Interviewer: The target is a nuclear transport factor 2 family protein from Alphaproteobacteria: MRTPELAFIEHECLRLQALYCHTADRGDVEGFVGLFAPTASITVPEHPSFTGHDAIRASIQALAASGVTFRHITTNGLIEATSADAARGSCYLVVFNSTAPADGDGWRPMSLPSTVGQYDDTFVRTPQGWRFQSRVLTRVFRRLDDPILAAARGAQQ

The starting minibinder is: MSREERRERRRERRRERRREAQDRFVEAMRELRAIDREDILAIEDRERRLDSFEYINYGLARLAFPEDGDYSEETKEFLEELWEFLEEVME

Structure prediction before any mutation:
């Protein structure tokens, strides 16, 4: 049964899903870190979780310092409150990136997405508001045409 | 100051900013590796270890350092470290 309180929880958690993308793509390091509870984790496929603010900060600092332009696009967000202080959710993810500088009109070359997949999230209510407790990426598709990745795989031969 | 001198000065400032950004990225990646290296190497399956390395360590560096870039000495050292880490990941 949905109540105004449950609808507010859903709104706050959907907002966190959106803010993740905005802060990451802007390189807003402390804004990004602040979306997470102090014990929270981010998990991507095959990689150990980034647990706690120090690890999460290090990951976003590397992304922000890369000079790469990213667009994390999430859609199909669903949130389910599991208690007054906890929720879970999911959304679909498409990531574009470019290393090219903007041209005179402000455009960058279009490329294939680097990742298409899904986030599965948990959220916790803290005294400062709702925060991510965990975010797990599942890749459904990934781009395998990176020449460096191909060279790394070929090095086994 | 001639027009050519103004253009060259602007280009040099852009190159300096780019090198500074590269150095910040190298520092960030070294900090990240200090967090995740042992966990990555503890993954028993080699293909999964490689996927982990490729997604964060190698994939992000590939995006940040285009093949024909003008690299600082710090960046060159980092790329050698990254290659050595790849060798460990592969066995």
């Amino acid at each position: 049964m949905r109540t105004p309180e449950l609808a507010f929880i859903e709104h706050e958690c959907l907002r966190l899903q959106a803010l993740y993308c905005h802060t990451a793509d802007r390189g807003d390091v402390e804004g990004f870190v602040g979306l997470f509870a102090p014990t929270a984790s981010i998990t991507v496929p095959e990689h150990p979780s980034f647990t706690g603010h120090d690890a999460i900060r290090a990951s976003i600092q590397a992304l922000a310092a890369s000079g790469v332009t990213f667009r994390h696009i999430t859609t199909n967000g669903l949130i389910e409150a599991t208690s007054a202080d906890a929720a879970r959710g999911s959304c679909y993810l498409v990531v574009f990136n470019s290393t090219a500088p903007a041209d005179g009109d402000g455009w960058r070359p279009m490329s294939l997405p680097s990742t298409v997949g899904q986030y599965d999230d948990t959220f916790v209510r803290t005294p400062q508001g709702w925060r991510f407790q965990s975010r797990v990426l599942t890749r459904v598709f990934r781009r395998l045409d990176d020449p460096i990745l191909a060279a790394a795989r070929g090095a086994q031969q | 100051m001639s027009r050519e001198e103004r253009r060259e000065r602007r280009r040099e400032r852009r190159r300096e900013r780019r090198r500074e950004a590269q150095d910040r990225f190298v520092e960030a990646m070294r900090e990240l590796r200090a967090i995740d290296r042992e966990d990555i190497l503890a993954i028993e399956d080699r293909e999964r270890r490689l996927d982990s390395f490729e997604y964060i360590n190698y994939g992000l560096a590939r995006l940040a350092f285009p093949e024909d870039g003008d690299y600082s000495e710090e960046t060159k050292e980092f790329l050698e470290e990254l290659w050595e880490f790849l060798e460990e990941v592969m066995e």

Designer: Every structure and outcome here comes from computational prediction, with nothing measured in an experiment.

Interviewer: What does L32V+Y58K do to the binder?

Designer: It gives a predicted loss, so the starting design remains the current lead. Binder Leu32, in helix 1, rests against target Phe50, Ala58 and Ser59, while binder Tyr58, in helix 2, meets target Ile148 and Leu149. The candidate has no reliable placement, perhaps because both substitutions remove hydrophobic surface.

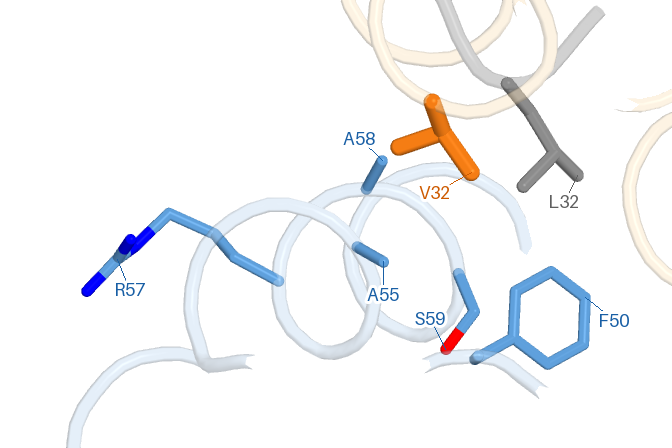
L32V, overlaid on the earlier pose near target Phe50, Ala58 and Ser59, with the old side chain gray, the new orange and target residues blue. Dashes in these pictures mark polar contacts in a single prediction; the discussion ignores those that don't recur across predictions.

Interviewer: What about L63K?

Designer: Predicted affinity is higher, and this becomes the current lead. Binder Leu63, in helix 2, touches target Val68; lysine keeps that contact and reaches target Asn97. Its long stem and polar tip may suit this mixed surface, though packing also increases elsewhere.

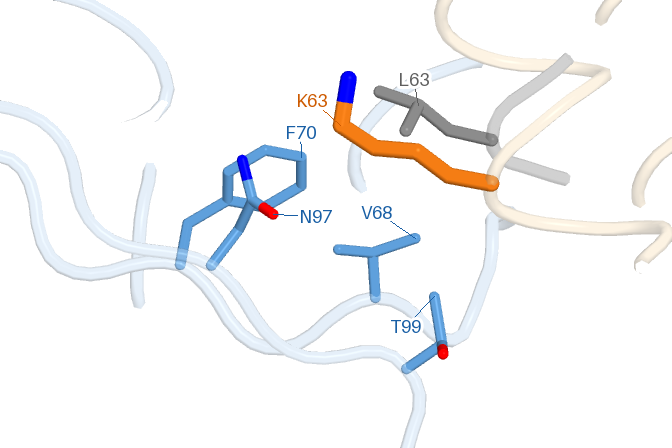
L63K beside target Val68, Asn97 and Thr99.

Interviewer: And S52T+K63E?

Designer: That is expected to hurt badly. In helix 2, binder Ser52 hydrogen-bonds to the backbone of target Glu46 and touches target His47. Threonine adds a branch there, while glutamate reverses the charge beside target Val68 and Asn97. No dependable complex emerges, and either could be responsible.

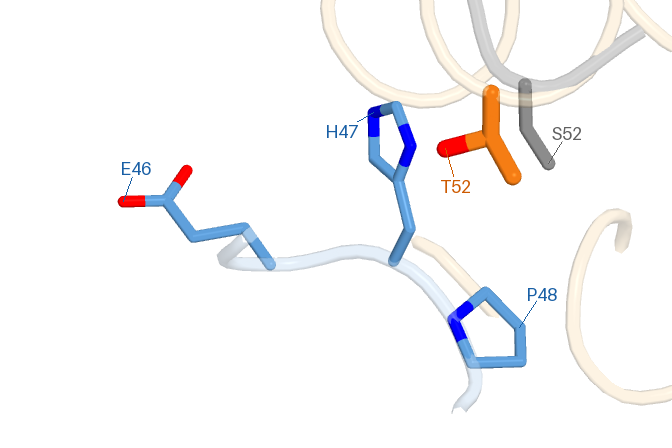
S52T beside target Glu46, His47 and Pro48.

Interviewer: How does E54I+W83E fare?

Designer: It is a predicted gain, and both substitutions carry forward. Binder Glu54, in helix 2, touches target Leu149; isoleucine also reaches target Ala152, plausibly a better match for these nonpolar residues. In helix 3, binder Trp83 touches target Ile148, whereas glutamate finds no lasting partner. Their separate contributions are unknown.

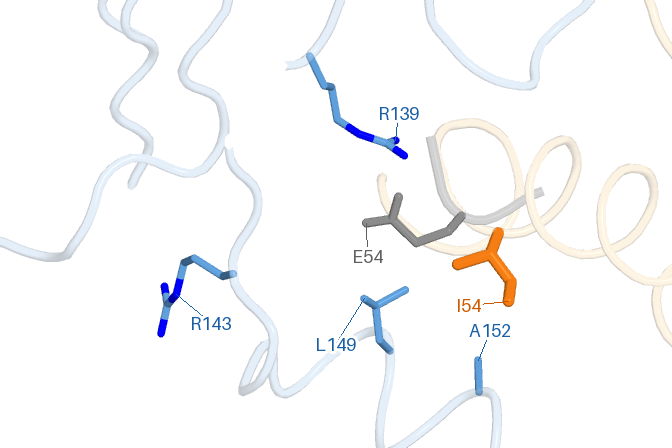
E54I beside target Leu149 and Ala152.

Interviewer: What happens with K63L?

Designer: Predicted binding is about unchanged, so lysine stays. Leucine preserves the contacts that binder Lys63 now makes with target Val68, Thr99 and Ile148, but misses Asn97. The lysine tip seems dispensable in this background.

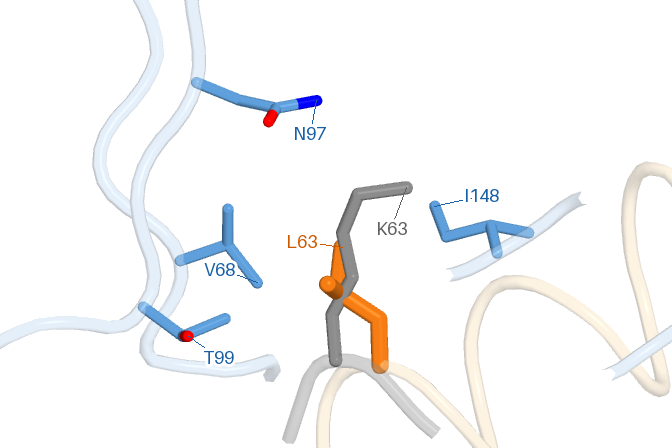
K63L among target Val68, Asn97, Thr99 and Ile148.

Interviewer: And D51N+R62Q?

Designer: The pair is predicted to boost binding and joins the current lead. Both sit in helix 2. Binder Asp51 puts a negative charge near target Glu46, while asparagine hydrogen-bonds to it. Binder residue 62 touches target Ile148 as either arginine or glutamine. Relief of repulsion is a plausible explanation, though neither substitution is isolated.

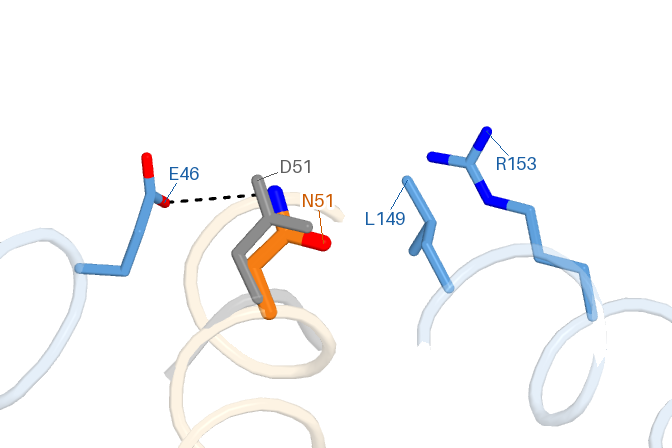
D51N with target Glu46, Leu149 and Arg153.

Interviewer: What does I35E+D36Y do?

Designer: It brings a large predicted loss. In helix 1, binder Ile35 lies against target Ala55; glutamate keeps that contact but approaches the like charge of target Asp54. Binder Asp36 hydrogen-bonds to target His47, which tyrosine only grazes. Both the repulsion and the missing bond may contribute.

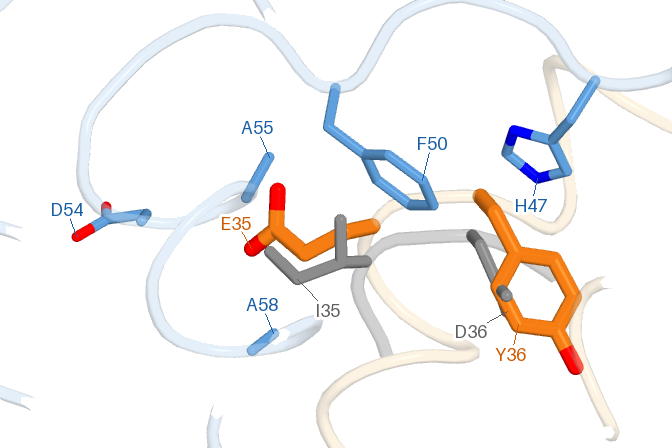
I35E+D36Y near target His47, Asp54 and Ala55.

Interviewer: How about D39F+I54M?

Designer: Predicted affinity is far lower. Binder Asp39, in helix 1, meets target Pro48, and binder Ile54 meets target Leu149 and Ala152. A bulky ring or a longer, flexible chain might fit poorly, but the candidate's position is too uncertain to tell.

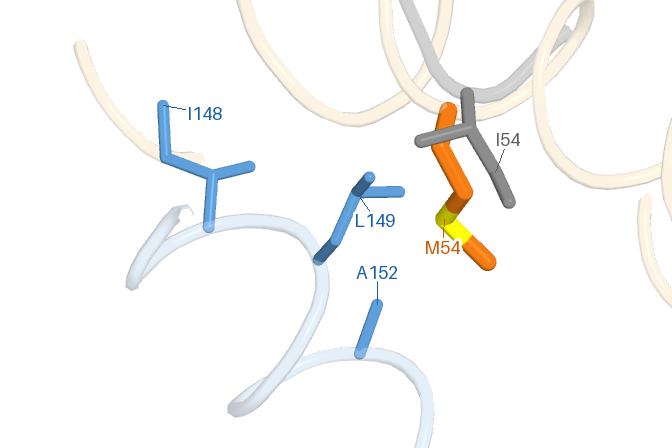
I54M beside target Ile148, Leu149 and Ala152.

Interviewer: And S52T+I56L?

Designer: This is predicted to be very harmful. Binder Ser52 bonds to the backbone of target Glu46, and binder Ile56, a helical turn away, leans on target His47. Both substitutions look conservative, yet the candidate has no trustworthy docking, suggesting that this target loop is sensitive to shape.

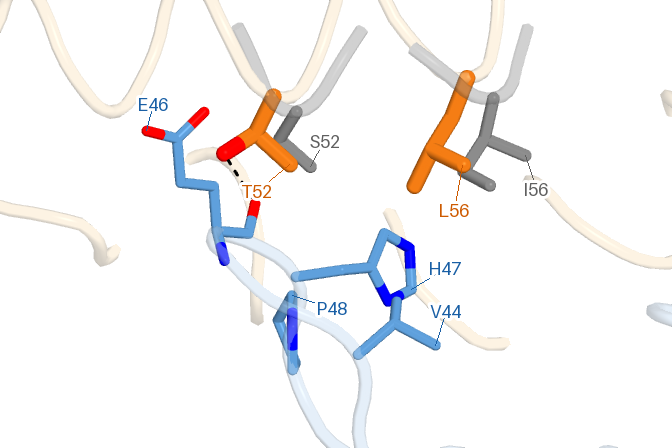
S52T+I56L near target Val44, Glu46, His47 and Pro48.

Interviewer: What comes of L32N+S52G?

Designer: It is predicted to diminish binding sharply, and the bound arrangement is unresolved. Asparagine puts a polar group where leucine covers target Phe50, Ala58 and Ser59. Glycine removes the side chain beside target Glu46 and may loosen the helix. Either could account for the result.

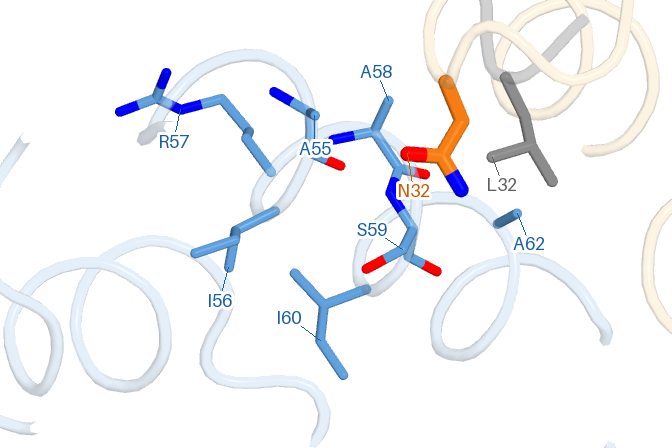
L32N, overlaid on the earlier pose near target Ala55, Ala58 and Ser59.

Interviewer: What about A64L?

Designer: The predicted loss is large. Binder residue 64, in helix 2, touches target Ser66 before and after, but binder Leu60 loses target Ala62 while binder Ile40 gains target His47. The extra bulk may shift the helix, although these modest changes hardly explain the size of the effect.

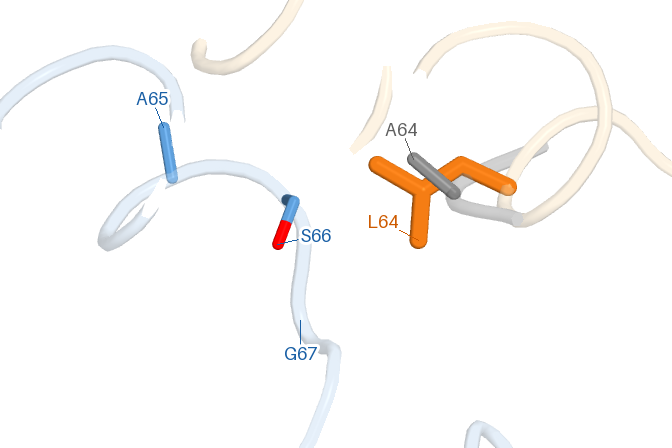
A64L beside target Ala65, Ser66 and Gly67.

Interviewer: And S52L?

Designer: This substitution alone is expected to hurt severely. Leucine replaces the small serine bonded to the backbone of target Glu46, and the binder cannot be placed with confidence. Crowding or loss of the hydrogen bond could explain it.

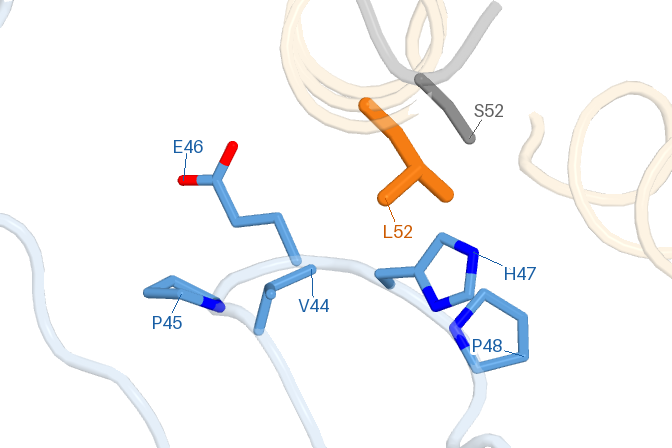
S52L beside the target loop from Val44 to Pro48.

Interviewer: What does K63L do on the current lead?

Designer: Here predicted affinity is lower, so lysine stays. Binder Lys63 touches target Val68 and Thr99; leucine keeps both and adds target Ile148. The contacts do not explain why it fares worse now that D51N+R62Q is present.

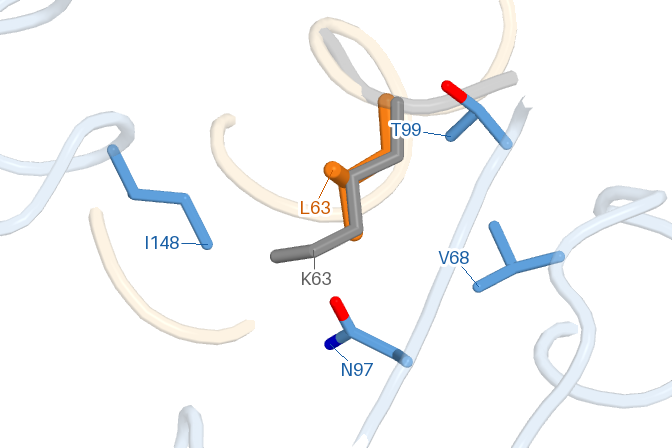
K63L with target Val68, Asn97, Thr99 and Ile148.

Interviewer: How does I43R+R48I fare?

Designer: It is predicted to be strongly harmful. Binder Ile43, in a loop, sits against target Pro48, and binder Arg48, in helix 2, brushes target Glu46. The candidate lacks a convincing binding mode. Charging a nonpolar contact or removing a positive charge near that glutamate could each be costly.

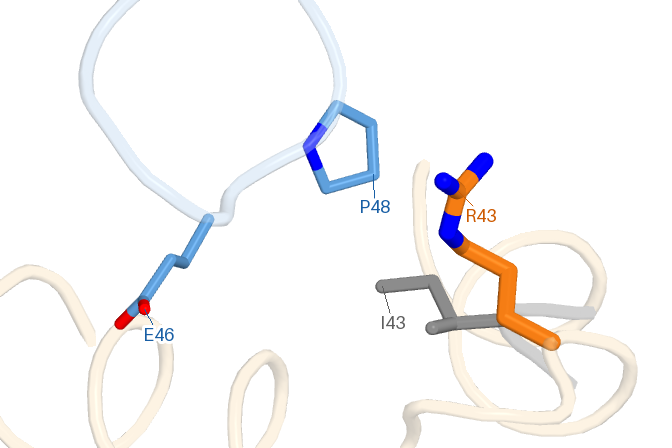
I43R near target Glu46 and Pro48.

Interviewer: What about S52Y?

Designer: Predicted affinity falls steeply. The serine's bond to the backbone of target Glu46 gives way to a complex too uncertain to interpret. Tyrosine has a hydroxyl too, but its ring probably needs more room than this loop allows.

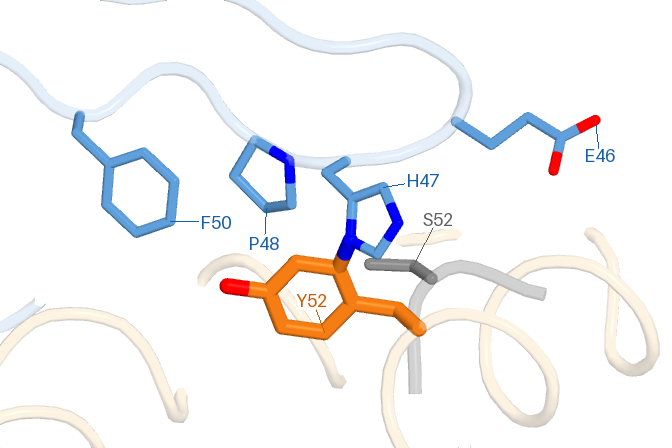
S52Y among target Glu46, His47, Pro48 and Phe50.

Interviewer: And S52A?

Designer: It is predicted to be harmless, with no clear gain, so serine stays. Alanine lacks the hydrogen bond and only skims target Glu46, His47 and Pro48, while binder Tyr55 and Ile56 pick up target Pro45 and Phe50, respectively. Set beside leucine and tyrosine, this suggests that small size matters more than the bond.

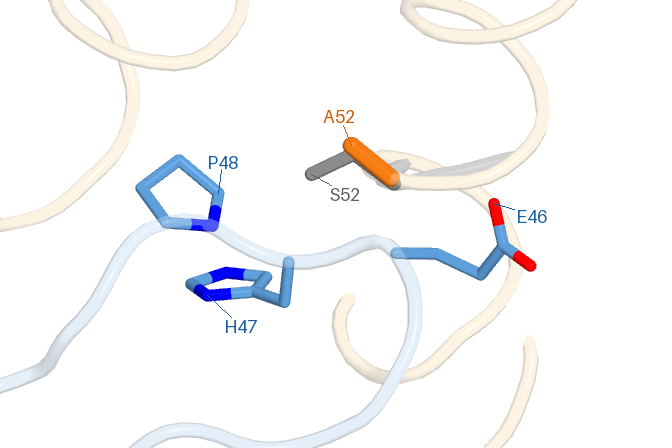
S52A beside target Glu46, His47 and Pro48.

Interviewer: What does F25Q+I56R do?

Designer: It is expected to hurt greatly. Binder Phe25, in helix 1, covers target Ala65 and Ser66, and binder Ile56 meets target His47. With polar and charged replacements, no credible placement appears, possibly because hydrophobic packing is lost on both helices.

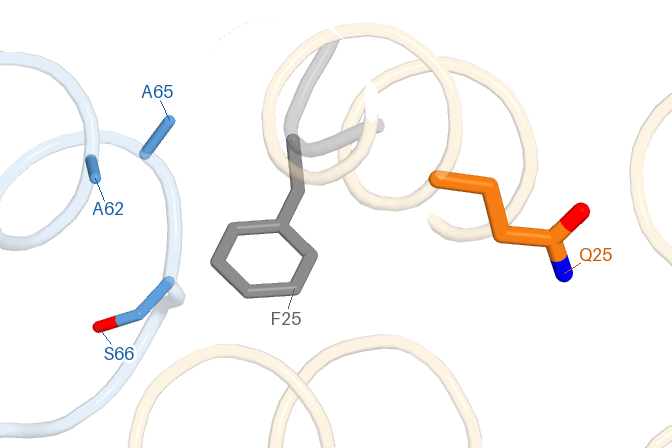
F25Q, overlaid on the earlier pose near target Ala62, Ala65 and Ser66.

Interviewer: Which candidate is best overall?

Designer: The one carrying D51N+E54I+R62Q+L63K+W83E, a large predicted gain over the start, with a confidently modelled interface: MSREERRERRRERRRERRREAQDRFVEAMRELRAIDREDILAIEDRERRLNSFIYINYGLAQKAFPEDGDYSEETKEFLEELEEFLEEVME

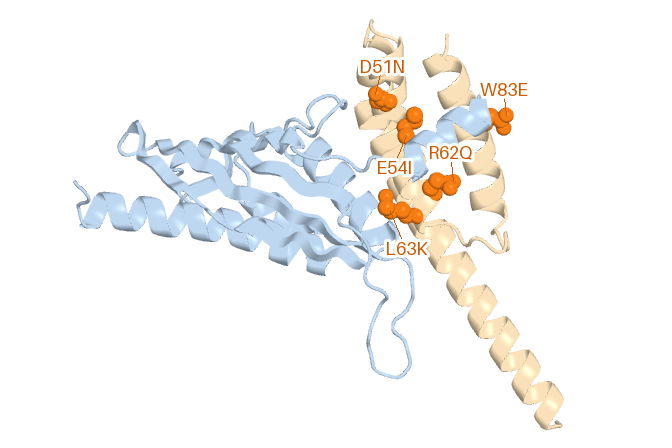
The whole final complex, with the target pale blue, the binder pale orange and side chains that differ from the start as orange spheres.

Interviewer: What does this target want from a binder?

Designer: The predictions favor nonpolar packing along two helices. In helix 1, binder Phe25 covers target Ala65 and Ser66, and binder Leu32 meets target Phe50, Ala58 and Ser59. In helix 2, binder Ile56 meets target His47, binder Leu60 meets target Ala62 and Leu63, and binder Ile54 and Tyr58 share the target patch of Ile148, Leu149 and Ala152.

Around that packing, they favor hydrogen bonds from binder Asp36 to target His47 and from a neutral binder Asn51 to target Glu46. Lysine at binder position 63 matches or beats leucine. Binder position 52 does best with serine or alanine, and position 64 with alanine over leucine.

Bulk at those two small positions is the clearest thing to avoid. The predictions also appear to disfavor acidic side chains near target Glu46 or Asp54, and polar replacements at binder positions 25, 32, 43, 56 and 58, though that evidence comes from paired substitutions and is less certain for any one position.